Changing a nanobody against bacterial acylphosphatase

The target is a bacterial acylphosphatase: MQVRAQIHGRVQGVFFRAWTQETAQRLGLKGWVRNCQDGSVELLAQGSKEVLEEFLQHCRQGPPAAQVSGVETEWVETGVDYVNFSVRY

The starting binder is this nanobody, numbered sequentially rather than by an antibody scheme: EVQLVESGGGLVQPGGSLRLSCAASGFTEGLSFMAWYRQAPGKGRELVAGISRSGDTEYADSVKGRFTISRDNAKNTLYLQMNSLRPEDTAVYYCAAIEFRRTGKLRIYSYWGQGTLVTVSS

Predicted starting complex, target first:
Amino acid sequence: MQVRAQIHGRVQGVFFRAWTQETAQRLGLKGWVRNCQDGSVELLAQGSKEVLEEFLQHCRQGPPAAQVSGVETEWVETGVDYVNFSVRY
Amino acid sequence: EVQLVESGGGLVQPGGSLRLSCAASGFTEGLSFMAWYRQAPGKGRELVAGISRSGDTEYADSVKGRFTISRDNAKNTLYLQMNSLRPEDTAVYYCAAIEFRRTGKLRIYSYWGQGTLVTVSS
Repeated sequence: MQVRAQIHGRVQGVFFRAWTQETAQRLGLKGWVRNCQDGSVELLAQGSKEVLEEFLQHCRQGPPAAQVSGVETEWVETGVDYVNFSVRY
Repeated sequence: EVQLVESGGGLVQPGGSLRLSCAASGFTEGLSFMAWYRQAPGKGRELVAGISRSGDTEYADSVKGRFTISRDNAKNTLYLQMNSLRPEDTAVYYCAAIEFRRTGKLRIYSYWGQGTLVTVSS
């Protein structure tokens, strides 16, 4: 399974990308996370649906200084298989 | 229970220096991220600097080149060297830490210290 998420709120400049990478790595998920120019954070994660749902629950909280106002998700079928979880710039 | 105890705050003149320390205790697993936040009167709490367990750092633009974050993983102590202090740096400075723990589901704990006041005034 694969999910794409757009995370809105005060989510840039608060360690969100690094926090996301470590959270995903600890859950065994693959994919990536990046900052978007509109101030949101976008990620793509691959794993089992149950683990992806656990991951998204954590993303709704985020790191300490983050203020997540919304998380938009799109569940997609996998295409490219990722081998790690990386921060994209 | 994790406790974070800040020290090193005080009154300093503009252009001066202070070194903040945050001693961490009570954790059962290693702390992952540690960070300094600050809150000026009438403002929200903002990230000043953060450091990962591996030593990767991030700084707010307003402090780059003036502040240096470091951590001693053996002593579980976080430091903030503050140089070229300005009146705008006046705030309560808080130590924060994150502990990742997996005993089934992943649990992410956030911890805050009580804060140490830094006042930059002539």

All structures and outcomes here are computed predictions, plausible but unverified by experiment.

Does the starting binder become less effective with phenylalanine in place of Glu58, tryptophan in place of Phe100, valine in place of Arg102 and threonine in place of Leu106?

Result: Yes, it is predicted to be far less effective, so the starting sequence remains the working design. There, Glu58 in CDR2 rests against the target's Phe15, while Phe100, Arg102 and Leu106 in CDR3 gather around the target helix bearing Thr23 and Arg26. The candidate cannot be placed reliably on the target, and no single change can be blamed.

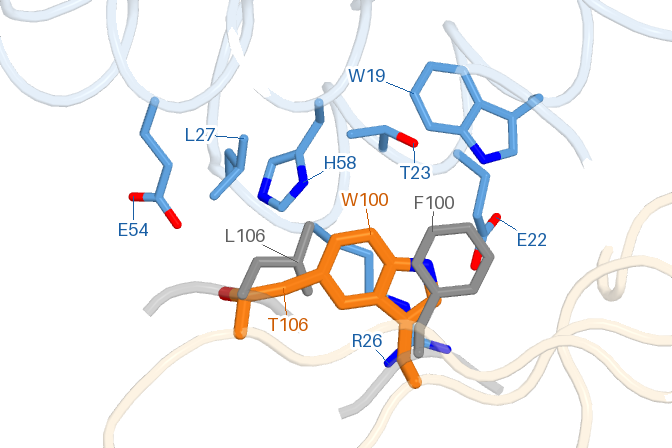
Tryptophan in place of Phe100 and threonine in place of Leu106 near the target's Thr23, Arg26 and Leu27, with old side chains gray, new ones orange and target residues blue. The close-ups each come from a single predicted structure, whose polar contacts are dashed; the text goes by what most predictions agree on, which may be fewer bonds.

Would binding be tighter or looser with arginine in place of Glu58, leucine in place of Lys105, aspartate in place of Leu106 and proline in place of Ser110?

Result: Much looser in the prediction, with no dependable bound arrangement. The binder's Lys105 and Ser110 only graze the target, but Leu106 lies against the target's Thr23, Arg26 and Leu27. Burying a charge there could be costly, though the other changes may contribute.

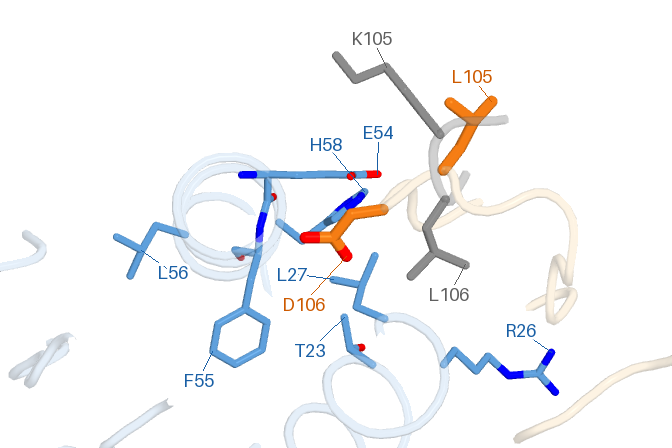
Aspartate in place of Leu106 and leucine in place of Lys105, overlaid on the working design's pose near the target's Leu27, Glu54 and His58.

Aspartate in place of Phe100 would impair recognition of the target. True?

Result: True, predicted recognition is severely impaired. The binder's Phe100 covers the target's Glu22, Thr23 and Arg26, and with aspartate the complex becomes uncertain. Although these target residues are polar, their carbon atoms offer a surface that probably suits a broad ring better than a short, charged group.

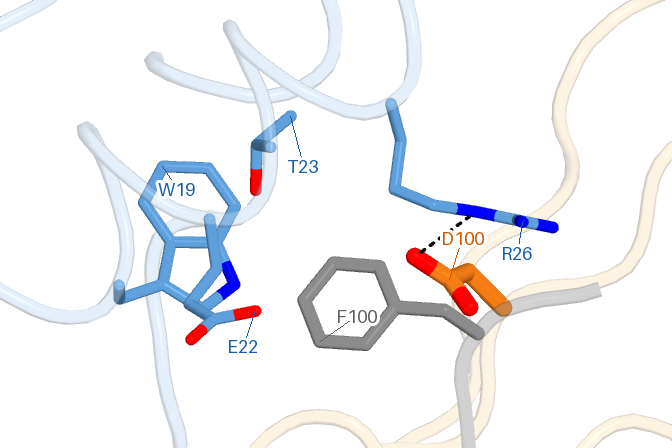
Aspartate in place of Phe100 beside the target's Trp19, Glu22, Thr23 and Arg26.

What is the call on valine in place of Ile98 with asparagine in place of Leu106: keep, cut or indifferent?

Result: Cut; predicted binding worsens greatly, and no clear placement emerges. The binder's Ile98 touches the target's Pro64, and valine is shorter. Asparagine puts a polar amide where leucine meets the target's Leu27. Both changes plausibly sacrifice nonpolar contact.

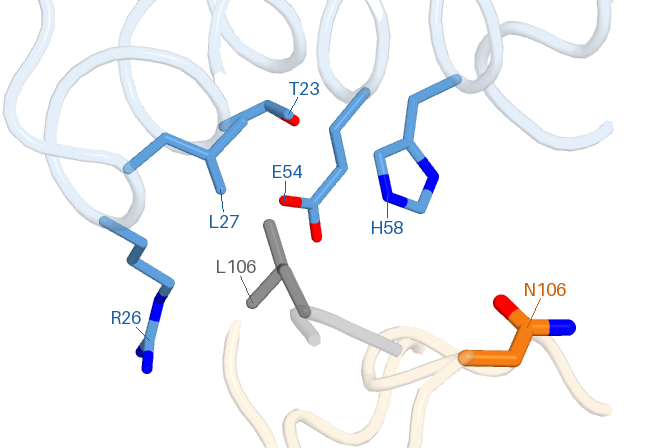
Asparagine in place of Leu106, overlaid on the working design's pose near the target's Thr23, Arg26 and Leu27.

Is tyrosine in place of Leu106 worth pursuing?

Result: No, it is predicted to bind worse. Tyrosine still touches the target's Arg26 and Leu27 and hydrogen bonds to the Arg26 backbone. However, the binder's Arg102 loses its own bond to that backbone, and position 106 gives up its contact with the target's Thr23 and its main-chain bond to His58. The ring seems too bulky to sit as leucine does.

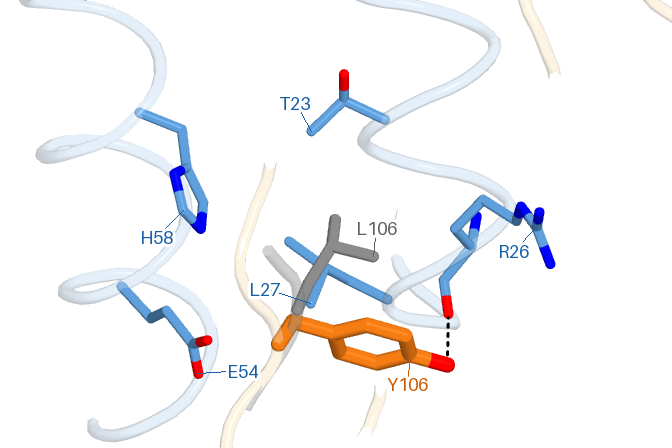
Tyrosine in place of Leu106 among the target's Thr23, Arg26, Leu27, Glu54 and His58.

Up, down or flat: binding with tyrosine in place of Phe100 and asparagine in place of Ile108?

Result: Down, by prediction. Tyr100 hydrogen bonds to the target's Trp19 and Thr23, and Asn108 to the target's His58, but the nonpolar contact that Ile108 makes with those same residues disappears. The new bonds apparently do not repay the lost packing.

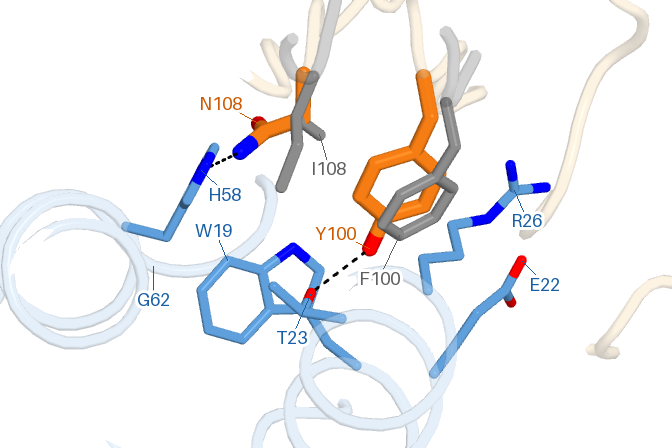
Tyrosine in place of Phe100 and asparagine in place of Ile108 near the target's Trp19, Thr23 and His58.

Is the binder less effective with asparagine in place of Phe33, glycine in place of Phe100, glutamate in place of Arg102 and aspartate in place of Ser110?

Result: Yes, far less effective as modelled, with no trustworthy complex. The candidate loses the CDR1 ring that meets the target's Phe15, Ala18 and Trp19, along with the ring at binder position 100. Removing so much nonpolar surface is a likely cause, though the added negative charges may matter too.

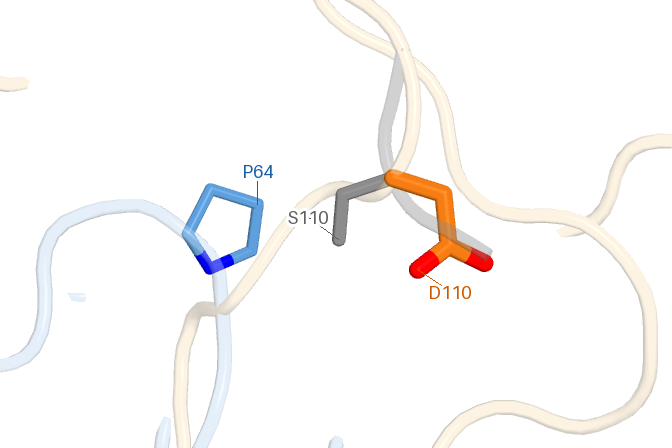
Aspartate in place of Ser110, overlaid on the working design's pose beside the target's Pro64.

Would the binder hold more tightly or more loosely with tyrosine in place of Gly50, tyrosine in place of Phe100, histidine in place of Lys105 and asparagine in place of Ile108?

Result: More loosely, according to the prediction, and its position on the target is uncertain. It repeats the unfavorable pair at binder positions 100 and 108. It also puts a large ring where Gly50 skims the target's Phe15, which may crowd that spot.

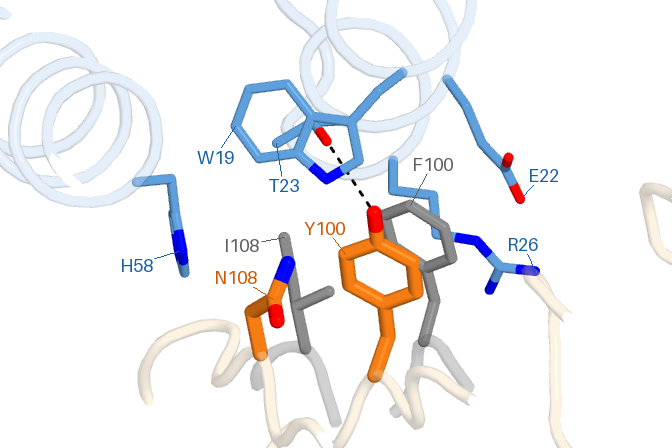
Tyrosine in place of Phe100 and asparagine in place of Ile108 with the target's Trp19, Glu22, Thr23, Arg26 and His58.

Recognition would suffer with threonine in place of Glu58, tyrosine in place of Arg102, phenylalanine in place of Leu106 and glycine in place of Ser110. True?

Result: True, computed recognition suffers greatly. The binder's Arg102 and Leu106 both contact the target's Arg26, and rings at both positions may fit poorly. Without a credible bound structure, that remains a guess.

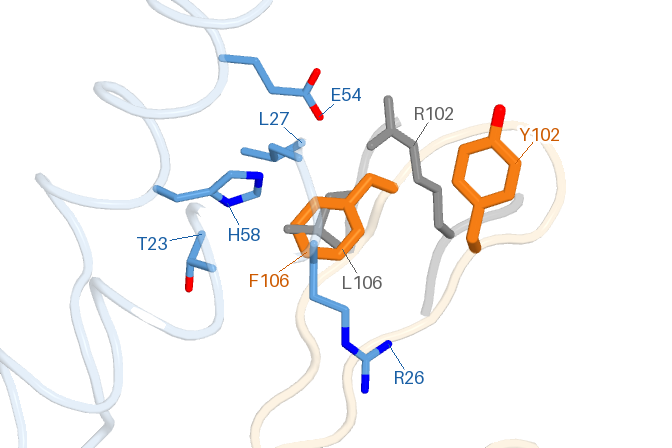
Phenylalanine in place of Leu106 and tyrosine in place of Arg102 near the target's Thr23, Arg26 and Leu27.

Keep, cut or indifferent: threonine in place of Leu106 on its own?

Result: Cut; predicted binding worsens and the binder's placement becomes doubtful. Threonine is shorter, more polar and branched close to the backbone. It probably cannot fill leucine's space against the target's Thr23, Arg26 and Leu27.

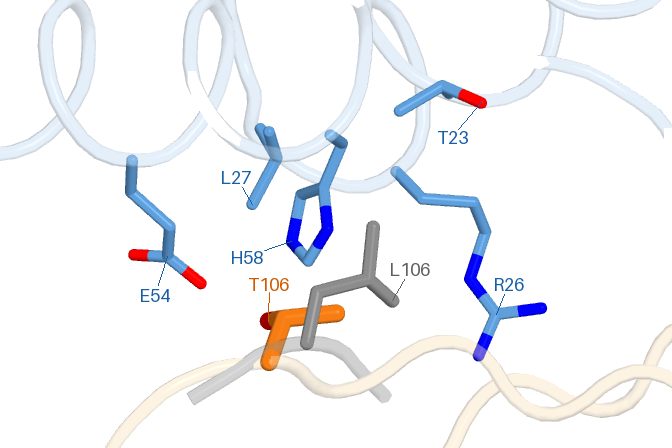
Threonine in place of Leu106 among the target's Thr23, Arg26, Leu27, Glu54 and His58.

Is a candidate with tryptophan in place of Phe100 and asparagine in place of Leu106 worth pursuing?

Result: No, it is expected to bind far worse, and no convincing complex forms in the model. Both binder positions normally touch the target's Thr23 and Arg26. Earlier results make the loss of leucine a suspect, but this pair does not separate the two changes.

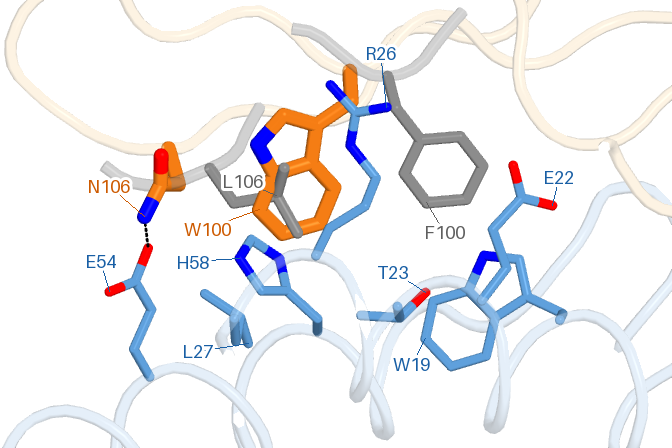
Tryptophan in place of Phe100 and asparagine in place of Leu106 near the target's Glu22, Thr23, Arg26 and Leu27.

Does binding go up, go down or stay flat with asparagine in place of Ser32, serine in place of Ile51, tryptophan in place of Phe100 and phenylalanine in place of Lys105?

Result: Flat, as predicted, so the working design stays. Asn32 keeps serine's hydrogen bond to the target's Glu22 and adds one to Arg26. Trp100 covers the same target residues as phenylalanine, reaches Trp19, and bonds to Thr23 and, through its backbone, Arg26. Phe105 leans on the target's Glu54, while position 51 stays marginal. The extra contacts bring no net gain, but tryptophan appears tolerable in this company, with Leu106 intact.

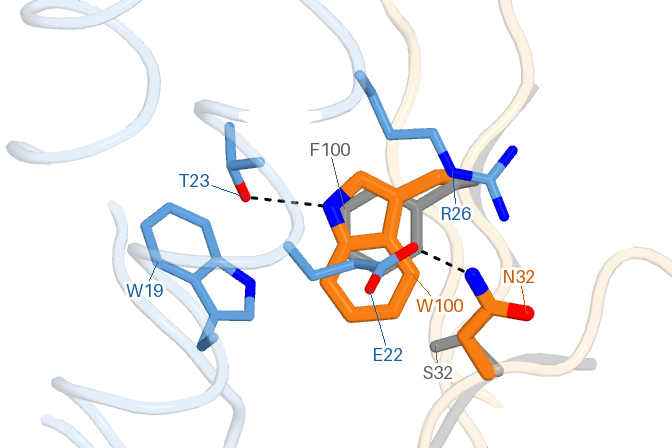
Tryptophan in place of Phe100 and asparagine in place of Ser32 beside the target's Trp19, Glu22, Thr23 and Arg26.

Does isoleucine in place of Phe100 render the binder less effective?

Result: Yes, far less effective in the model, which cannot settle on how it binds. Isoleucine is nonpolar too, so that property alone seems insufficient. The target's Glu22, Thr23 and Arg26 probably need the reach and flat face of an aromatic ring.

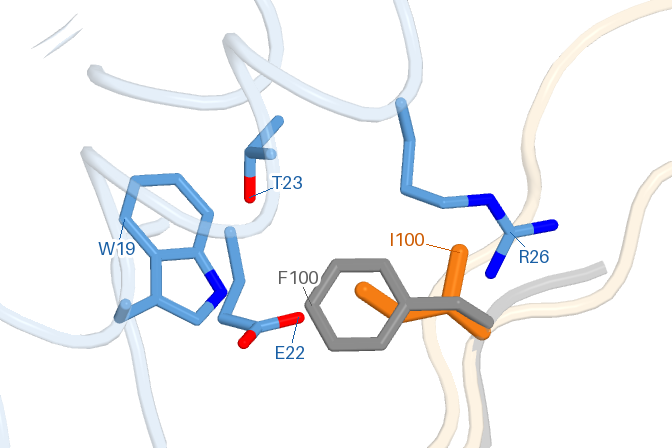
Isoleucine in place of Phe100 beside the target's Trp19, Glu22, Thr23 and Arg26.

Would isoleucine in place of Leu31 and alanine in place of Gly50 make binding tighter or looser?

Result: Tighter by prediction, and both changes enter the working design. Alanine's methyl group rests on the target's Phe15, which glycine hardly reaches. Elsewhere, the binder's Ser32 gains contact with the target's Glu22 and a hydrogen bond to Arg26, and Arg102 meets the target's Leu27. Position 31 has no lasting target contact before or after, so alanine offers the more visible explanation, but neither change is tested alone.

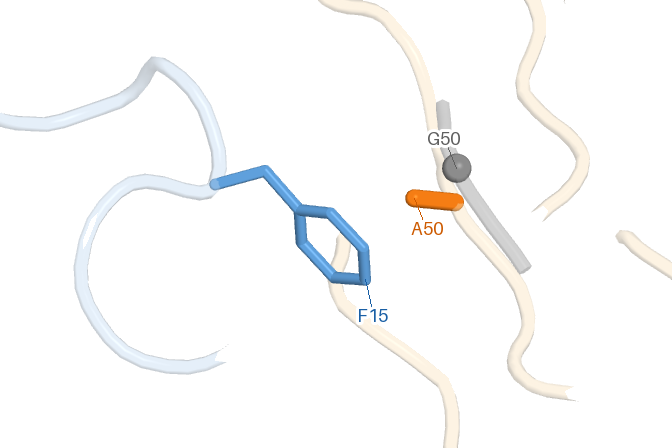
Alanine in place of Gly50 next to the target's Phe15.

Alanine in place of Ser52 with arginine in place of Lys105 would impair recognition. True?

Result: Not true; predicted recognition stays about steady, and neither change is kept. Binder position 52 makes no consistent contact either way. Arginine lies against the target's Glu54 as lysine now does, so the two long, positive side chains seem interchangeable here.

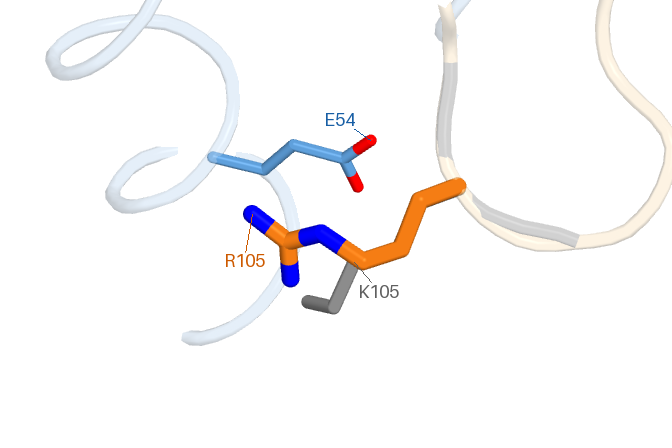
Arginine in place of Lys105 next to the target's Glu54.

What is the call on tyrosine in place of Ser110: keep, cut or indifferent?

Result: Keep; predicted binding improves, and Tyr110 joins the working design. This CDR3 serine only brushes the target's Pro64, whereas tyrosine lies against it and hydrogen bonds to the target's Trp19. Aromatic rings pair well with proline, which may explain the gain despite some losses: the binder's Ile98 leaves Pro64, its Tyr37 loses a bond to the Pro64 backbone, and its Ile108 leaves the target's Thr23.

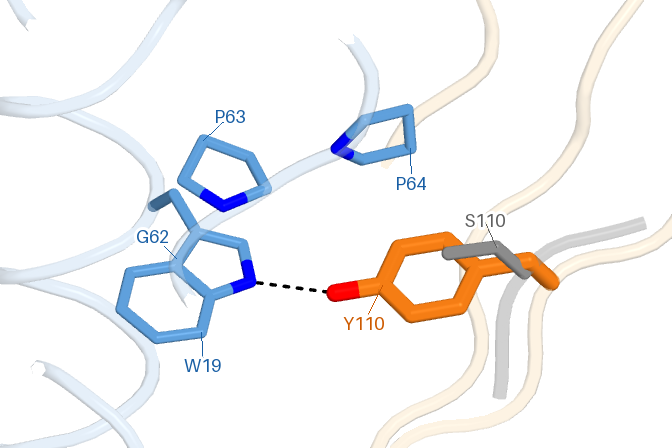
Tyrosine in place of Ser110 near the target's Trp19, Gly62, Pro63 and Pro64.

Is serine in place of Thr103 worth pursuing?

Result: Not for binding, which is predicted to be about unchanged, so the working design keeps threonine. Neither residue at this CDR3 position holds a contact with the target, which presumably makes the lost methyl group unimportant.

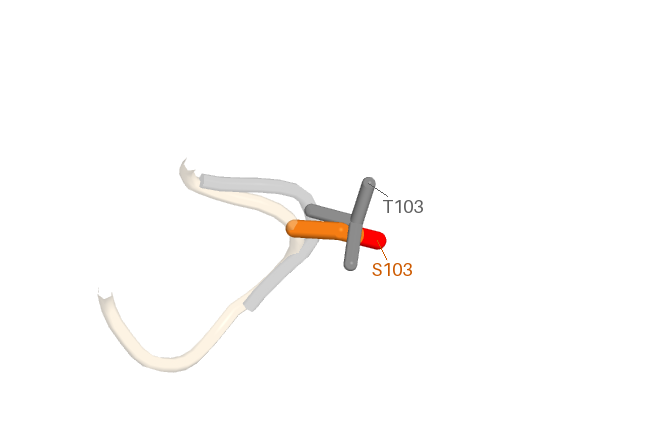
Serine in place of Thr103, with no target residue near enough to be drawn.

Up, down or flat: binding with glycine in place of Phe33, glutamine in place of Ala50, alanine in place of Arg102 and valine in place of Tyr110?

Result: Sharply down in the prediction, with the bound geometry unresolved. In the working design, Phe33 and Ala50 meet the target's Phe15, Arg102 its Arg26 and Leu27, and Tyr110 its Trp19 and Pro64. Disturbing all these patches together probably removes too much support.

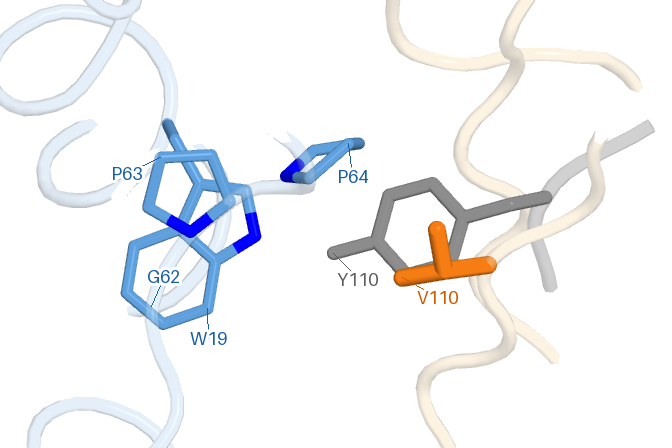
Valine in place of Tyr110 near the target's Trp19, Gly62, Pro63 and Pro64.

Is the binder less effective with leucine in place of Phe33, glycine in place of Ala50, isoleucine in place of Glu99 and serine in place of Thr103?

Result: No, it is predicted to be more effective, and all four changes are carried forward. Leu33 keeps contact with the target's Phe15 and Ala18 and trades Glu22 for Trp19. Gly50 largely lets go of the target's Phe15, but the binder's Ala35 now touches that residue and Glu58 bonds to its backbone. Phe100 also reaches the target's Trp19. Positions 99 and 103 make no stable contact before or after. The interface may be settling more closely around Phe15, though no single change can take the credit.

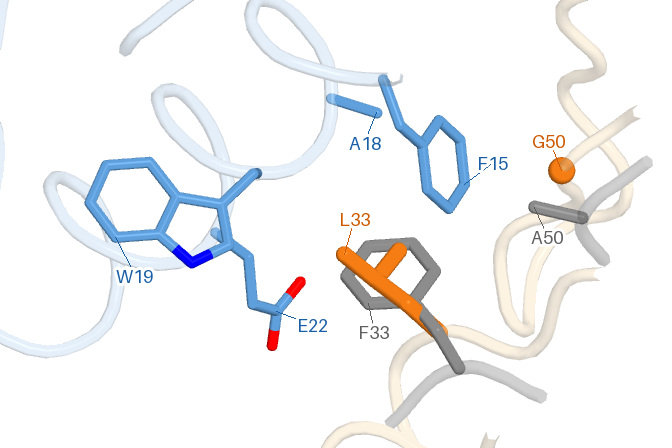
Leucine in place of Phe33 and glycine in place of Ala50 near the target's Phe15, Ala18, Trp19 and Glu22.

Which design is best overall? It is this last candidate: EVQLVESGGGLVQPGGSLRLSCAASGFTEGISLMAWYRQAPGKGRELVAGISRSGDTEYADSVKGRFTISRDNAKNTLYLQMNSLRPEDTAVYYCAAIIFRRSGKLRIYYYWGQGTLVTVSS

It differs from the start by Ile31, Leu33, Ile99, Ser103 and Tyr110, with position 50 back to glycine. It is predicted to bind far better than the starting binder, and its interface is modelled with confidence.

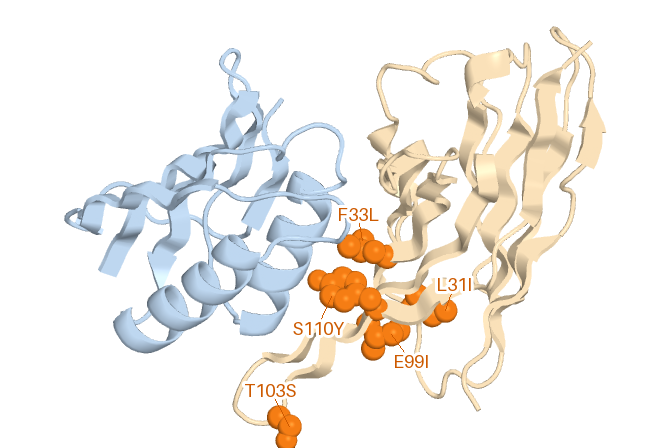
The final complex, with the target pale blue, the binder pale orange and the side chains that differ from the start as orange spheres.

What does this target want from a binder? Along the target helix from Trp19 to Leu27, the predictions favor an aromatic ring at binder position 100 and leucine at 106, whose backbone also bonds to the target's Glu54 and His58. They appear to favor nonpolar Ile108 against the target's Trp19 and His58, and they clearly favor tyrosine over serine at 110, linking the target's Trp19 and Pro64. Around the target's Phe15, the preferred design uses modest nonpolar side chains: Leu33, Ala35 and framework Leu47. Framework Tyr37 and Trp112 flank the target's Pro64. Polar support comes from Ser32 bonding to the target's Glu22 and Arg26, Arg102 bonding to the helix backbone, and Glu58 forming a salt bridge with the target's Arg17.

The predictions disfavor aspartate or isoleucine at binder position 100, every candidate that replaces Leu106, and combinations that put asparagine at 108 or glycine or asparagine at 33. Positions 52, 103 and 105 seem to accept conservative changes. Overall, they favor preserving well-fitted nonpolar contacts and adding hydrogen bonds alongside them, rather than trading that packing for polar groups.